Researcher: The target is a bacterial dinitrogenase iron-molybdenum cofactor biosynthesis domain-containing protein: MNPLIAVTSQNRKTVTSHAGLCRKFWLYPIENGMPGERRLVELAKDESFRATPGGLPAALTGITAFISQGMGQGMLMRLQRMGVQGWITAEADPDAAVQAFLRGEASAQPEEHGPEQDHDHEDEDED

The starting nanobody is: EVQLLESGGGLVQAGDSLRLSCAASGRTYSILMMGWFRQAPGKEREFVAAINFVFRSTYYADSVKGRFTISRDNAKNTVYLQMNSLKPEDTAIYYCAASGSAKLGPPSSESDYDYWGQGTQVTVSS

The two are predicted to dock like this:
Amino acid sequence: MNPLIAVTSQNRKTVTSHAGLCRKFWLYPIENGMPGERRLVELAKDESFRATPGGLPAALTGITAFISQGMGQGMLMRLQRMGVQGWITAEADPDAAVQAFLRGEASAQPEEHGPEQDHDHEDEDED
Amino acid sequence: EVQLLESGGGLVQAGDSLRLSCAASGRTYSILMMGWFRQAPGKEREFVAAINFVFRSTYYADSVKGRFTISRDNAKNTVYLQMNSLKPEDTAIYYCAASGSAKLGPPSSESDYDYWGQGTQVTVSS
């Protein structure tokens, strides 16, 4: 019933700059209009956004908002199809990002060629 | 660069129902909230209803509570205003509005919204 907000945080300290490669998230329940106690979740290796086309990774079930310092238009549209609102923060601190979001600050613009652009480098760049 | 297009206005009699639609296009992923305002002749534009996509909450002006219902269709980027038990006092131009902000509390100020439609006329005759 309470809204749930995800914030990308691969290093668990700061908001991640590219949402598509992130596997660790702070989840903030919103209780009585205020952020509740956050919890860390991590995607299973086979539960990445790439591995769940057309869906939301299971660890993020129930979120209504998804916050990162950067994501592409494709990620934003994917989230929207799932009923999830993406929002791009200028804040480096996850708690501050959630507060700015709830305060009504405007999202930054998506990247034209976001970090989750397809495929290319994995085939070659094992070294 | 969100565009909003209202439809569904018209002339009806007191007691009738009418459903307004607002279709969003452009960068619709940036919309976190949508609402309806109305402006009667000789009056200031006033809040009618809103839906917050993040909190999954709805808000209504006291004058329309119990008669109007706001809802959304994510698949079509469309918000609806179902208006039942219409009264002559509901006669107005109805404007759709959208915001890229997730404001806490009732989003009843025009300054809470970034994008506006052109309006659709609703006329309720006695």

Where do they meet?

Modeller: Around the target's helical Gln73 to Met82, strand residue Gln85, and a patch containing Phe101 and Leu102. All structures and binding effects here are computed, not measured. Numbering is sequential along each chain. Mutations are in the nanobody, and the residues they contact are the target's.

Researcher: What do p.Tyr29Asp, p.Leu32Thr and p.Arg56Gln do? In CDR1, Tyr29 lies against Gln73, Leu76, Met77 and Pro110, and Leu32 against Gln85 and Phe101. CDR2's Arg56 touches Thr64 and hydrogen-bonds to Gly83's backbone.

Modeller: The mutant is a far poorer predicted binder, with no reliable placement. Charged aspartate may suit that greasy surface badly.

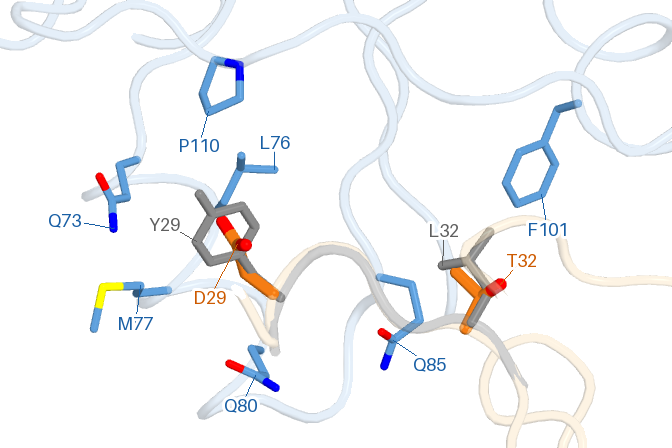
Mutations p.Tyr29Asp and p.Leu32Thr overlaid on the parent pose near Leu76 and Phe101, with old side chains gray, new ones orange and target residues blue. In every panel, a dashed line is a polar contact in that particular model; the text follows the consensus of the predictions, so the two can differ.

Researcher: And p.Arg27Met, p.Thr28Leu and p.Arg56Gln? CDR1's Arg27 and Thr28 hydrogen-bond to Gln109 and Gln80 respectively.

Modeller: This is a much poorer predicted binder, its pose uncertain. Methionine and leucine side chains cannot replace those bonds, which may contribute.

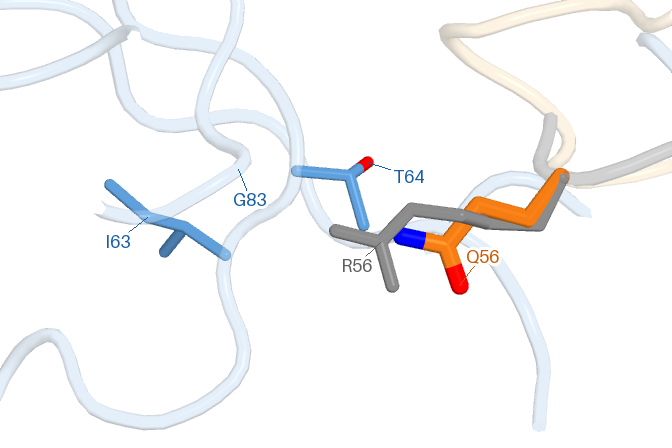
Mutation p.Arg56Gln beside Thr64 and Gly83.

Researcher: What about p.Tyr29Ser, p.Val54Leu and p.Ser101Ile? CDR2's Val54 contacts Gln85 and Phe101, its backbone bonding to Thr64. CDR3's Ser101 bonds to Gly104's backbone.

Modeller: They give a far poorer predicted binder without a dependable pose. Lost ring packing, crowding at 54 or the missing serine hydroxyl could each matter.

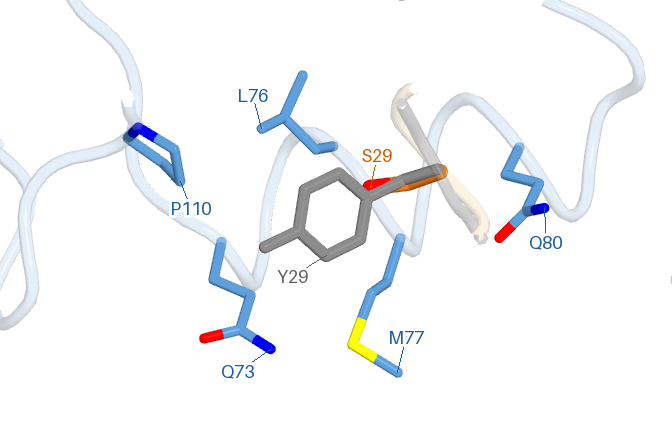
Mutation p.Tyr29Ser overlaid on the parent pose near Leu76 and Met77.

Researcher: And p.Phe55Leu with p.Ser101Arg? CDR2's Phe55 rests on Pro3, Ile30 and Leu102.

Modeller: That is a better predicted binder and becomes the parent sequence. Leu55 keeps only Ile30, but Arg101 stretches along Gly104, Glu105 and Ala106, and the nanobody's Leu104 gains a backbone bond to target Leu102. Arginine's reach and charge plausibly suit Glu105's neighbourhood, though neither mutation appears alone.

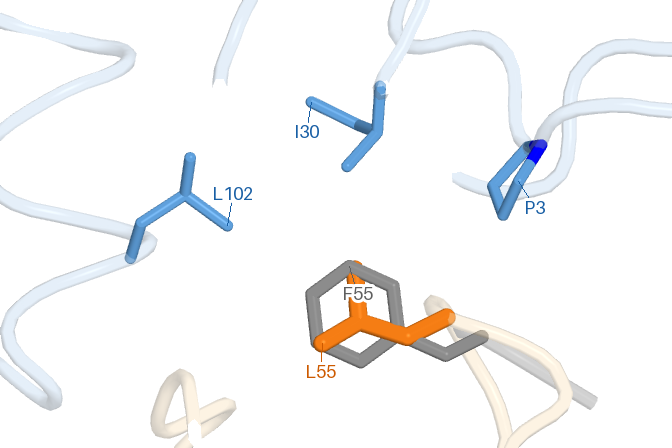
Mutation p.Phe55Leu among Pro3, Ile30 and Leu102.

Researcher: What of p.Tyr29Ile, p.Leu32Ser and p.Arg56Gln? Tyr29 now covers Gln73, Leu76, Met77 and Gln80, Leu32 still meets Gln85 and Phe101, and Arg56 just Thr64.

Modeller: It is a comparable predicted binder, so the parent stays. The pose shifts: Ile29 grazes Gln80, Ser32 bonds to Gln85, and Gln56 retains Thr64. New bonds from the nanobody's Ser30 to Gly86 and Gly100 to Gln85 may offset lost packing and Thr28's lost bonds.

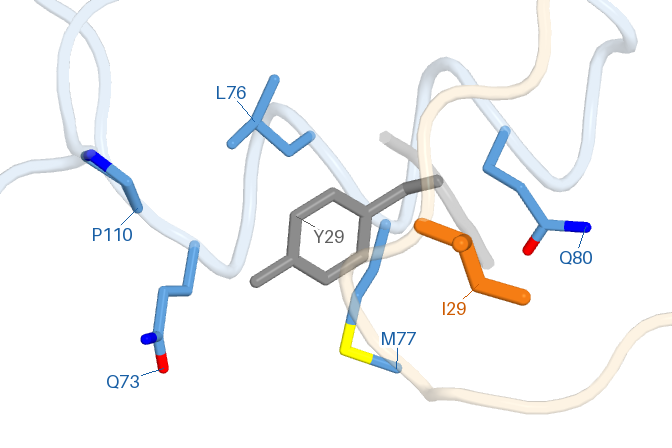
Mutation p.Tyr29Ile near Leu76, Met77 and Gln80.

Researcher: And p.Thr28Asp, p.Tyr29Leu and p.Leu104Ile? Thr28 holds Gln80, while CDR3's Leu104 touches Gly33 and Leu102, sharing a backbone bond with the latter.

Modeller: A far poorer predicted binder results, with no settled pose. Disturbing CDR1 and CDR3 contacts together may be too much.

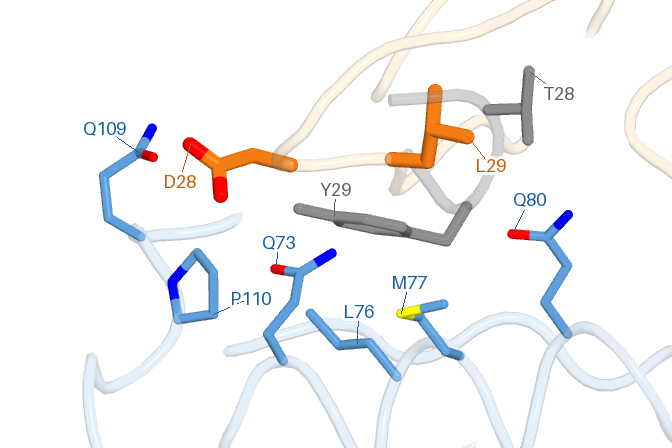
Mutations p.Thr28Asp and p.Tyr29Leu near Leu76 and Gln80.

Researcher: What about p.Tyr29Leu, p.Phe53Leu and p.Arg56Leu? CDR2's Phe53 leans on Gln85, and Arg56 on Thr64.

Modeller: This mutant is a much poorer predicted binder and cannot be placed reliably. Leucine is greasy but may not reproduce the rings' flat faces.

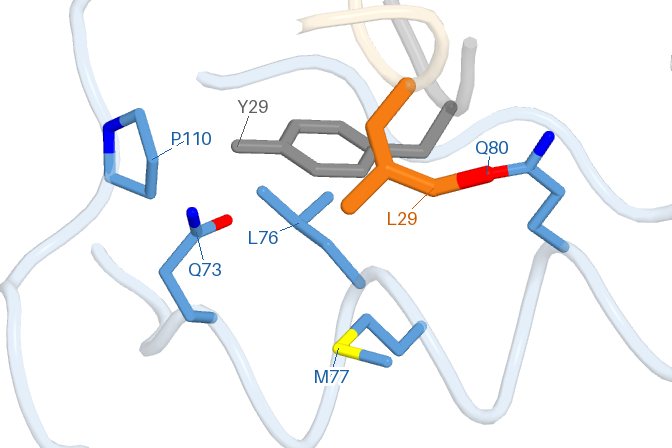
Mutation p.Tyr29Leu facing Gln73, Leu76 and Met77.

Researcher: And p.Thr28Leu, p.Tyr29Ile and p.Leu104Phe, at those same helix and Leu102 contacts?

Modeller: It is a poorer predicted binder. Leu28 only brushes Gln80, Ile29 holds just Leu76, and Phe104 keeps the packing without the backbone bond. Framework Asn77 also loses its bond to Gln80, so a looser hold on the helix is a likely cause.

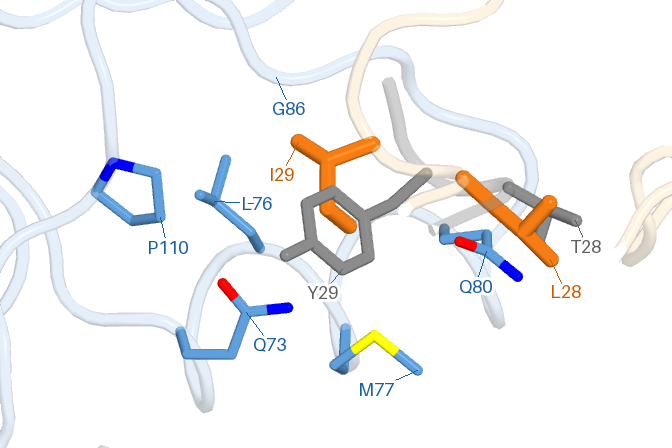
Mutations p.Thr28Leu and p.Tyr29Ile near Leu76 and Gln80.

Researcher: What do p.Arg27His, p.Phe53Ser and p.Val54Ile do? Arg27 now skims Gln109, Phe53 meets Gln85, and Val54 sits against Ala65, Gln85 and Phe101.

Modeller: They make a far poorer predicted binder with an unresolved pose. Removing a ring while enlarging its neighbour may spoil the fit around Gln85.

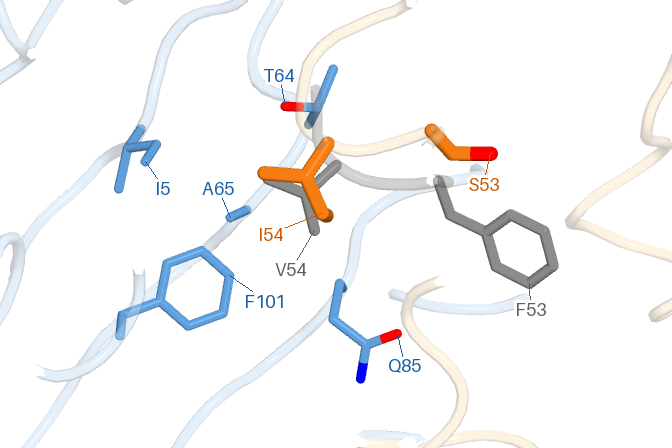
Mutations p.Phe53Ser and p.Val54Ile near Ala65, Gln85 and Phe101.

Researcher: And p.Tyr29Trp with p.Arg101Met? The old residues cover the helix and Gly104 to Ala106, respectively.

Modeller: That is a much poorer predicted binder, lacking a credible pose. Tryptophan may be too bulky, or arginine's charge may be missed.

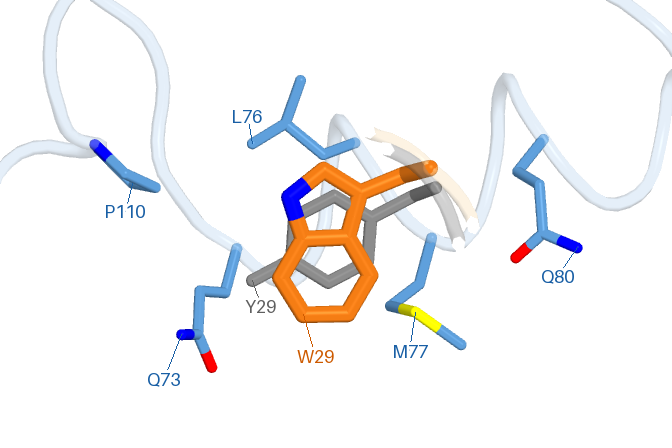
Mutation p.Tyr29Trp beside Leu76, Met77 and Gln80.

Researcher: What about p.Ser30Ile, p.Ala102Leu and p.Ser109Gly? CDR3's Ala102 touches Phe101, and neither serine makes lasting contact.

Modeller: The mutant is a far better predicted binder and becomes the parent sequence. The nanobody's Leu102 reaches both Phe101 and target Leu102, although its Leu104 loses the backbone bond. Covering more hydrophobic surface is the likeliest reason, but the nanobody's Ile30 and Gly109, still without steady contacts, could help indirectly.

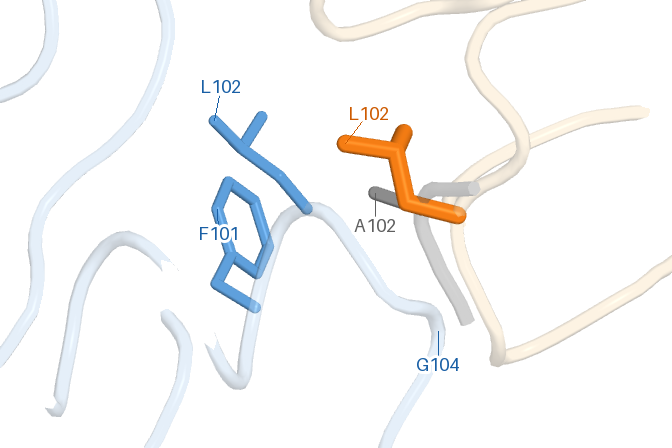
Mutation p.Ala102Leu against target Phe101 and Leu102.

Researcher: And p.Ile31Leu, p.Val54Asn and p.Gly100Tyr? CDR1's Ile31 grazes Gln85, Val54 keeps its contacts, and CDR3's Gly100 skims Glu105 and Ala106.

Modeller: Here we get a far poorer predicted binder with no trustworthy pose. Asparagine may be too polar beside Phe101, and tyrosine may not fit glycine's space.

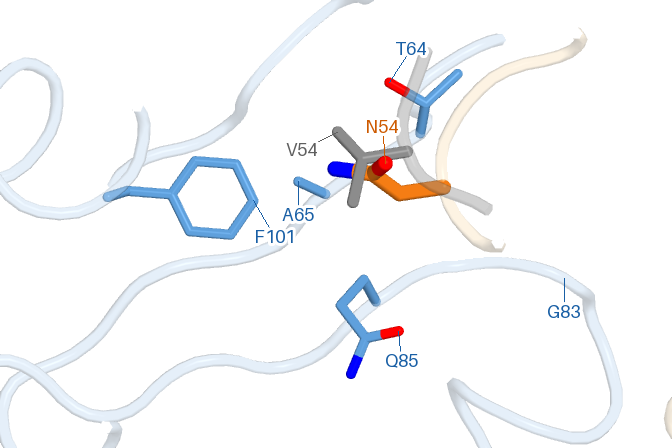
Mutation p.Val54Asn near Ala65, Gln85 and Phe101.

Researcher: What of p.Tyr29Lys, p.Ile31Val and p.Arg56Trp? Tyr29 lies on the helix and Pro110, Ile31 near Gln85, and Arg56 on Thr64.

Modeller: It is a much poorer predicted binder, its position unclear. Charge beside Leu76 or bulk beside Thr64 could be responsible.

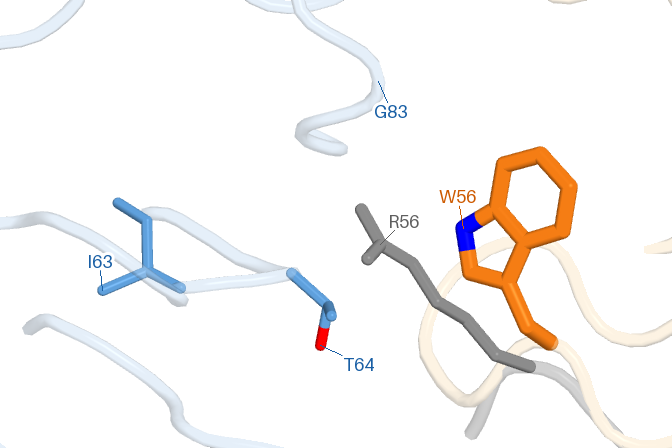
Mutation p.Arg56Trp overlaid on the parent pose near Thr64 and Gly83.

Researcher: And p.Leu32Ala with p.Ser57Glu? Leu32 contacts Gln85 and Phe101, while CDR2's Ser57 has no steady partner.

Modeller: As a predicted binder it is about level, so the parent stays. Ala32 just brushes Gln85, and Glu57 stays free. Phe53 loses Gln85, but Tyr29's backbone bonds to that residue and framework Asn74 meets Gly83, apparently an even trade.

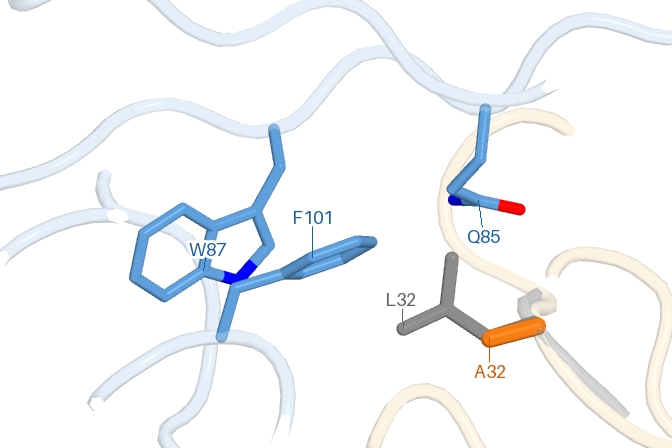
Mutation p.Leu32Ala near Gln85 and Phe101.

Researcher: What about p.Val54Lys and p.Arg56Leu, both neighbours of Thr64?

Modeller: The pair yields a far poorer predicted binder without a convincing pose. Lysine may bury a charge in valine's snug space by Phe101.

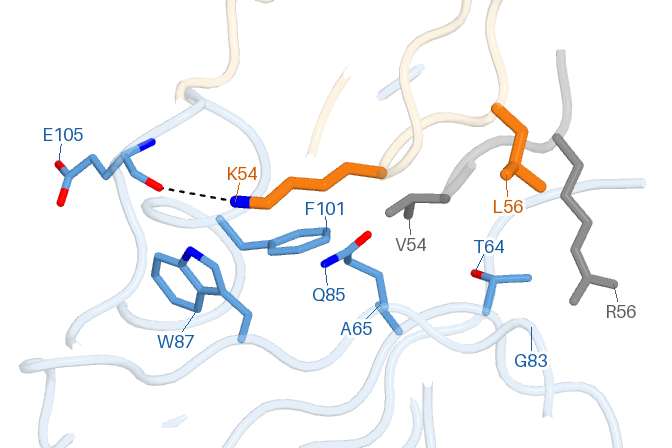
Mutations p.Val54Lys and p.Arg56Leu near Thr64, Gln85 and Phe101.

Researcher: And p.Tyr29Pro, p.Val54Arg and p.Leu55His? Tyr29 and Val54 sit as before, and Leu55 now touches Pro3.

Modeller: This is a much poorer predicted binder, with no firm placement. Proline may distort CDR1, and arginine may crowd position 54.

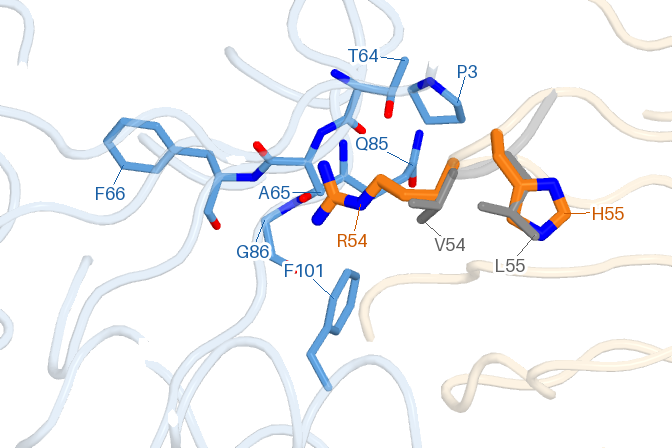
Mutations p.Val54Arg and p.Leu55His overlaid on the parent pose near Pro3, Thr64 and Phe101.

Researcher: What do p.Leu32Ala, p.Met33Ser and p.Ser99Ala do? Leu32 meets Gln85 and Phe101, while CDR1's Met33 and CDR3's Ser99 lack steady contacts.

Modeller: They make a better predicted binder, the new parent sequence. Ala32 grazes Gln85, Tyr29's backbone bonds to it, and Asn74 meets Gly83. Lost are Thr28's backbone bond to Gln80 and the packing of Phe53 on Gln85 and Val54 on Ala65. The gained contacts also appear in the level p.Leu32Ala mutant, so they don't explain the improvement. Ser33 and Ala99 remain clear of the target and may act through loop shape.

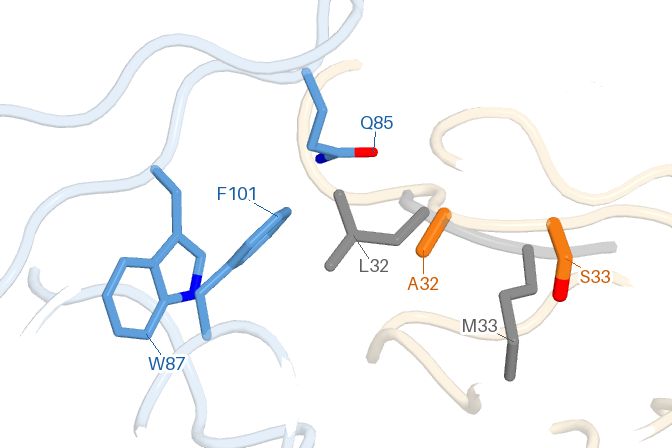
Mutations p.Leu32Ala and p.Met33Ser, with target Gln85, Trp87 and Phe101.

Researcher: Which design is best overall?

Modeller: That last mutant, a far better predicted binder than the start, with a confidently modelled interface: EVQLLESGGGLVQAGDSLRLSCAASGRTYIIASMGWFRQAPGKEREFVAAINFVLRSTYYADSVKGRFTISRDNAKNTVYLQMNSLKPEDTAIYYCAAAGRLKLGPPSGESDYDYWGQGTQVTVSS

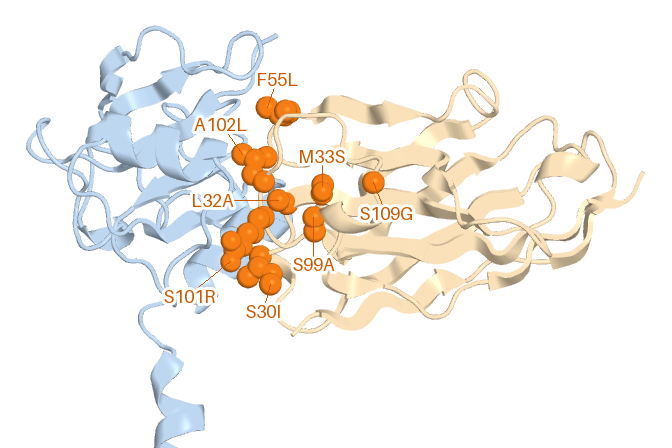
The final complex, target pale blue and nanobody pale orange, with changed side chains as orange spheres.

Researcher: So what does this target want?

Modeller: The predictions favor leucines at nanobody positions 102 and 104, covering the target's Phe101, Leu102 and Gly33, with long, positive Arg101 beside Gly104 and Ala106. They favor tyrosine at 29, its ring on Gln73, Leu76 and Met77 and its backbone bonded to Gln85, though isoleucine is tolerated in one shifted pose. Compact, hydrophobic Val54 fits against Gln85 and Phe101 while its backbone bonds to Thr64. Polar residues complete the interface: Arg56 bonding to Gly83, Asn77 bonding to Gln80, and Asn74 against Arg81 and Gly83. Position 32 can be small.

They disfavor larger or polar residues at 54, charge at 29, and hydrophobic replacements at 56. Every mutant changes several residues, so these preferences are inferences.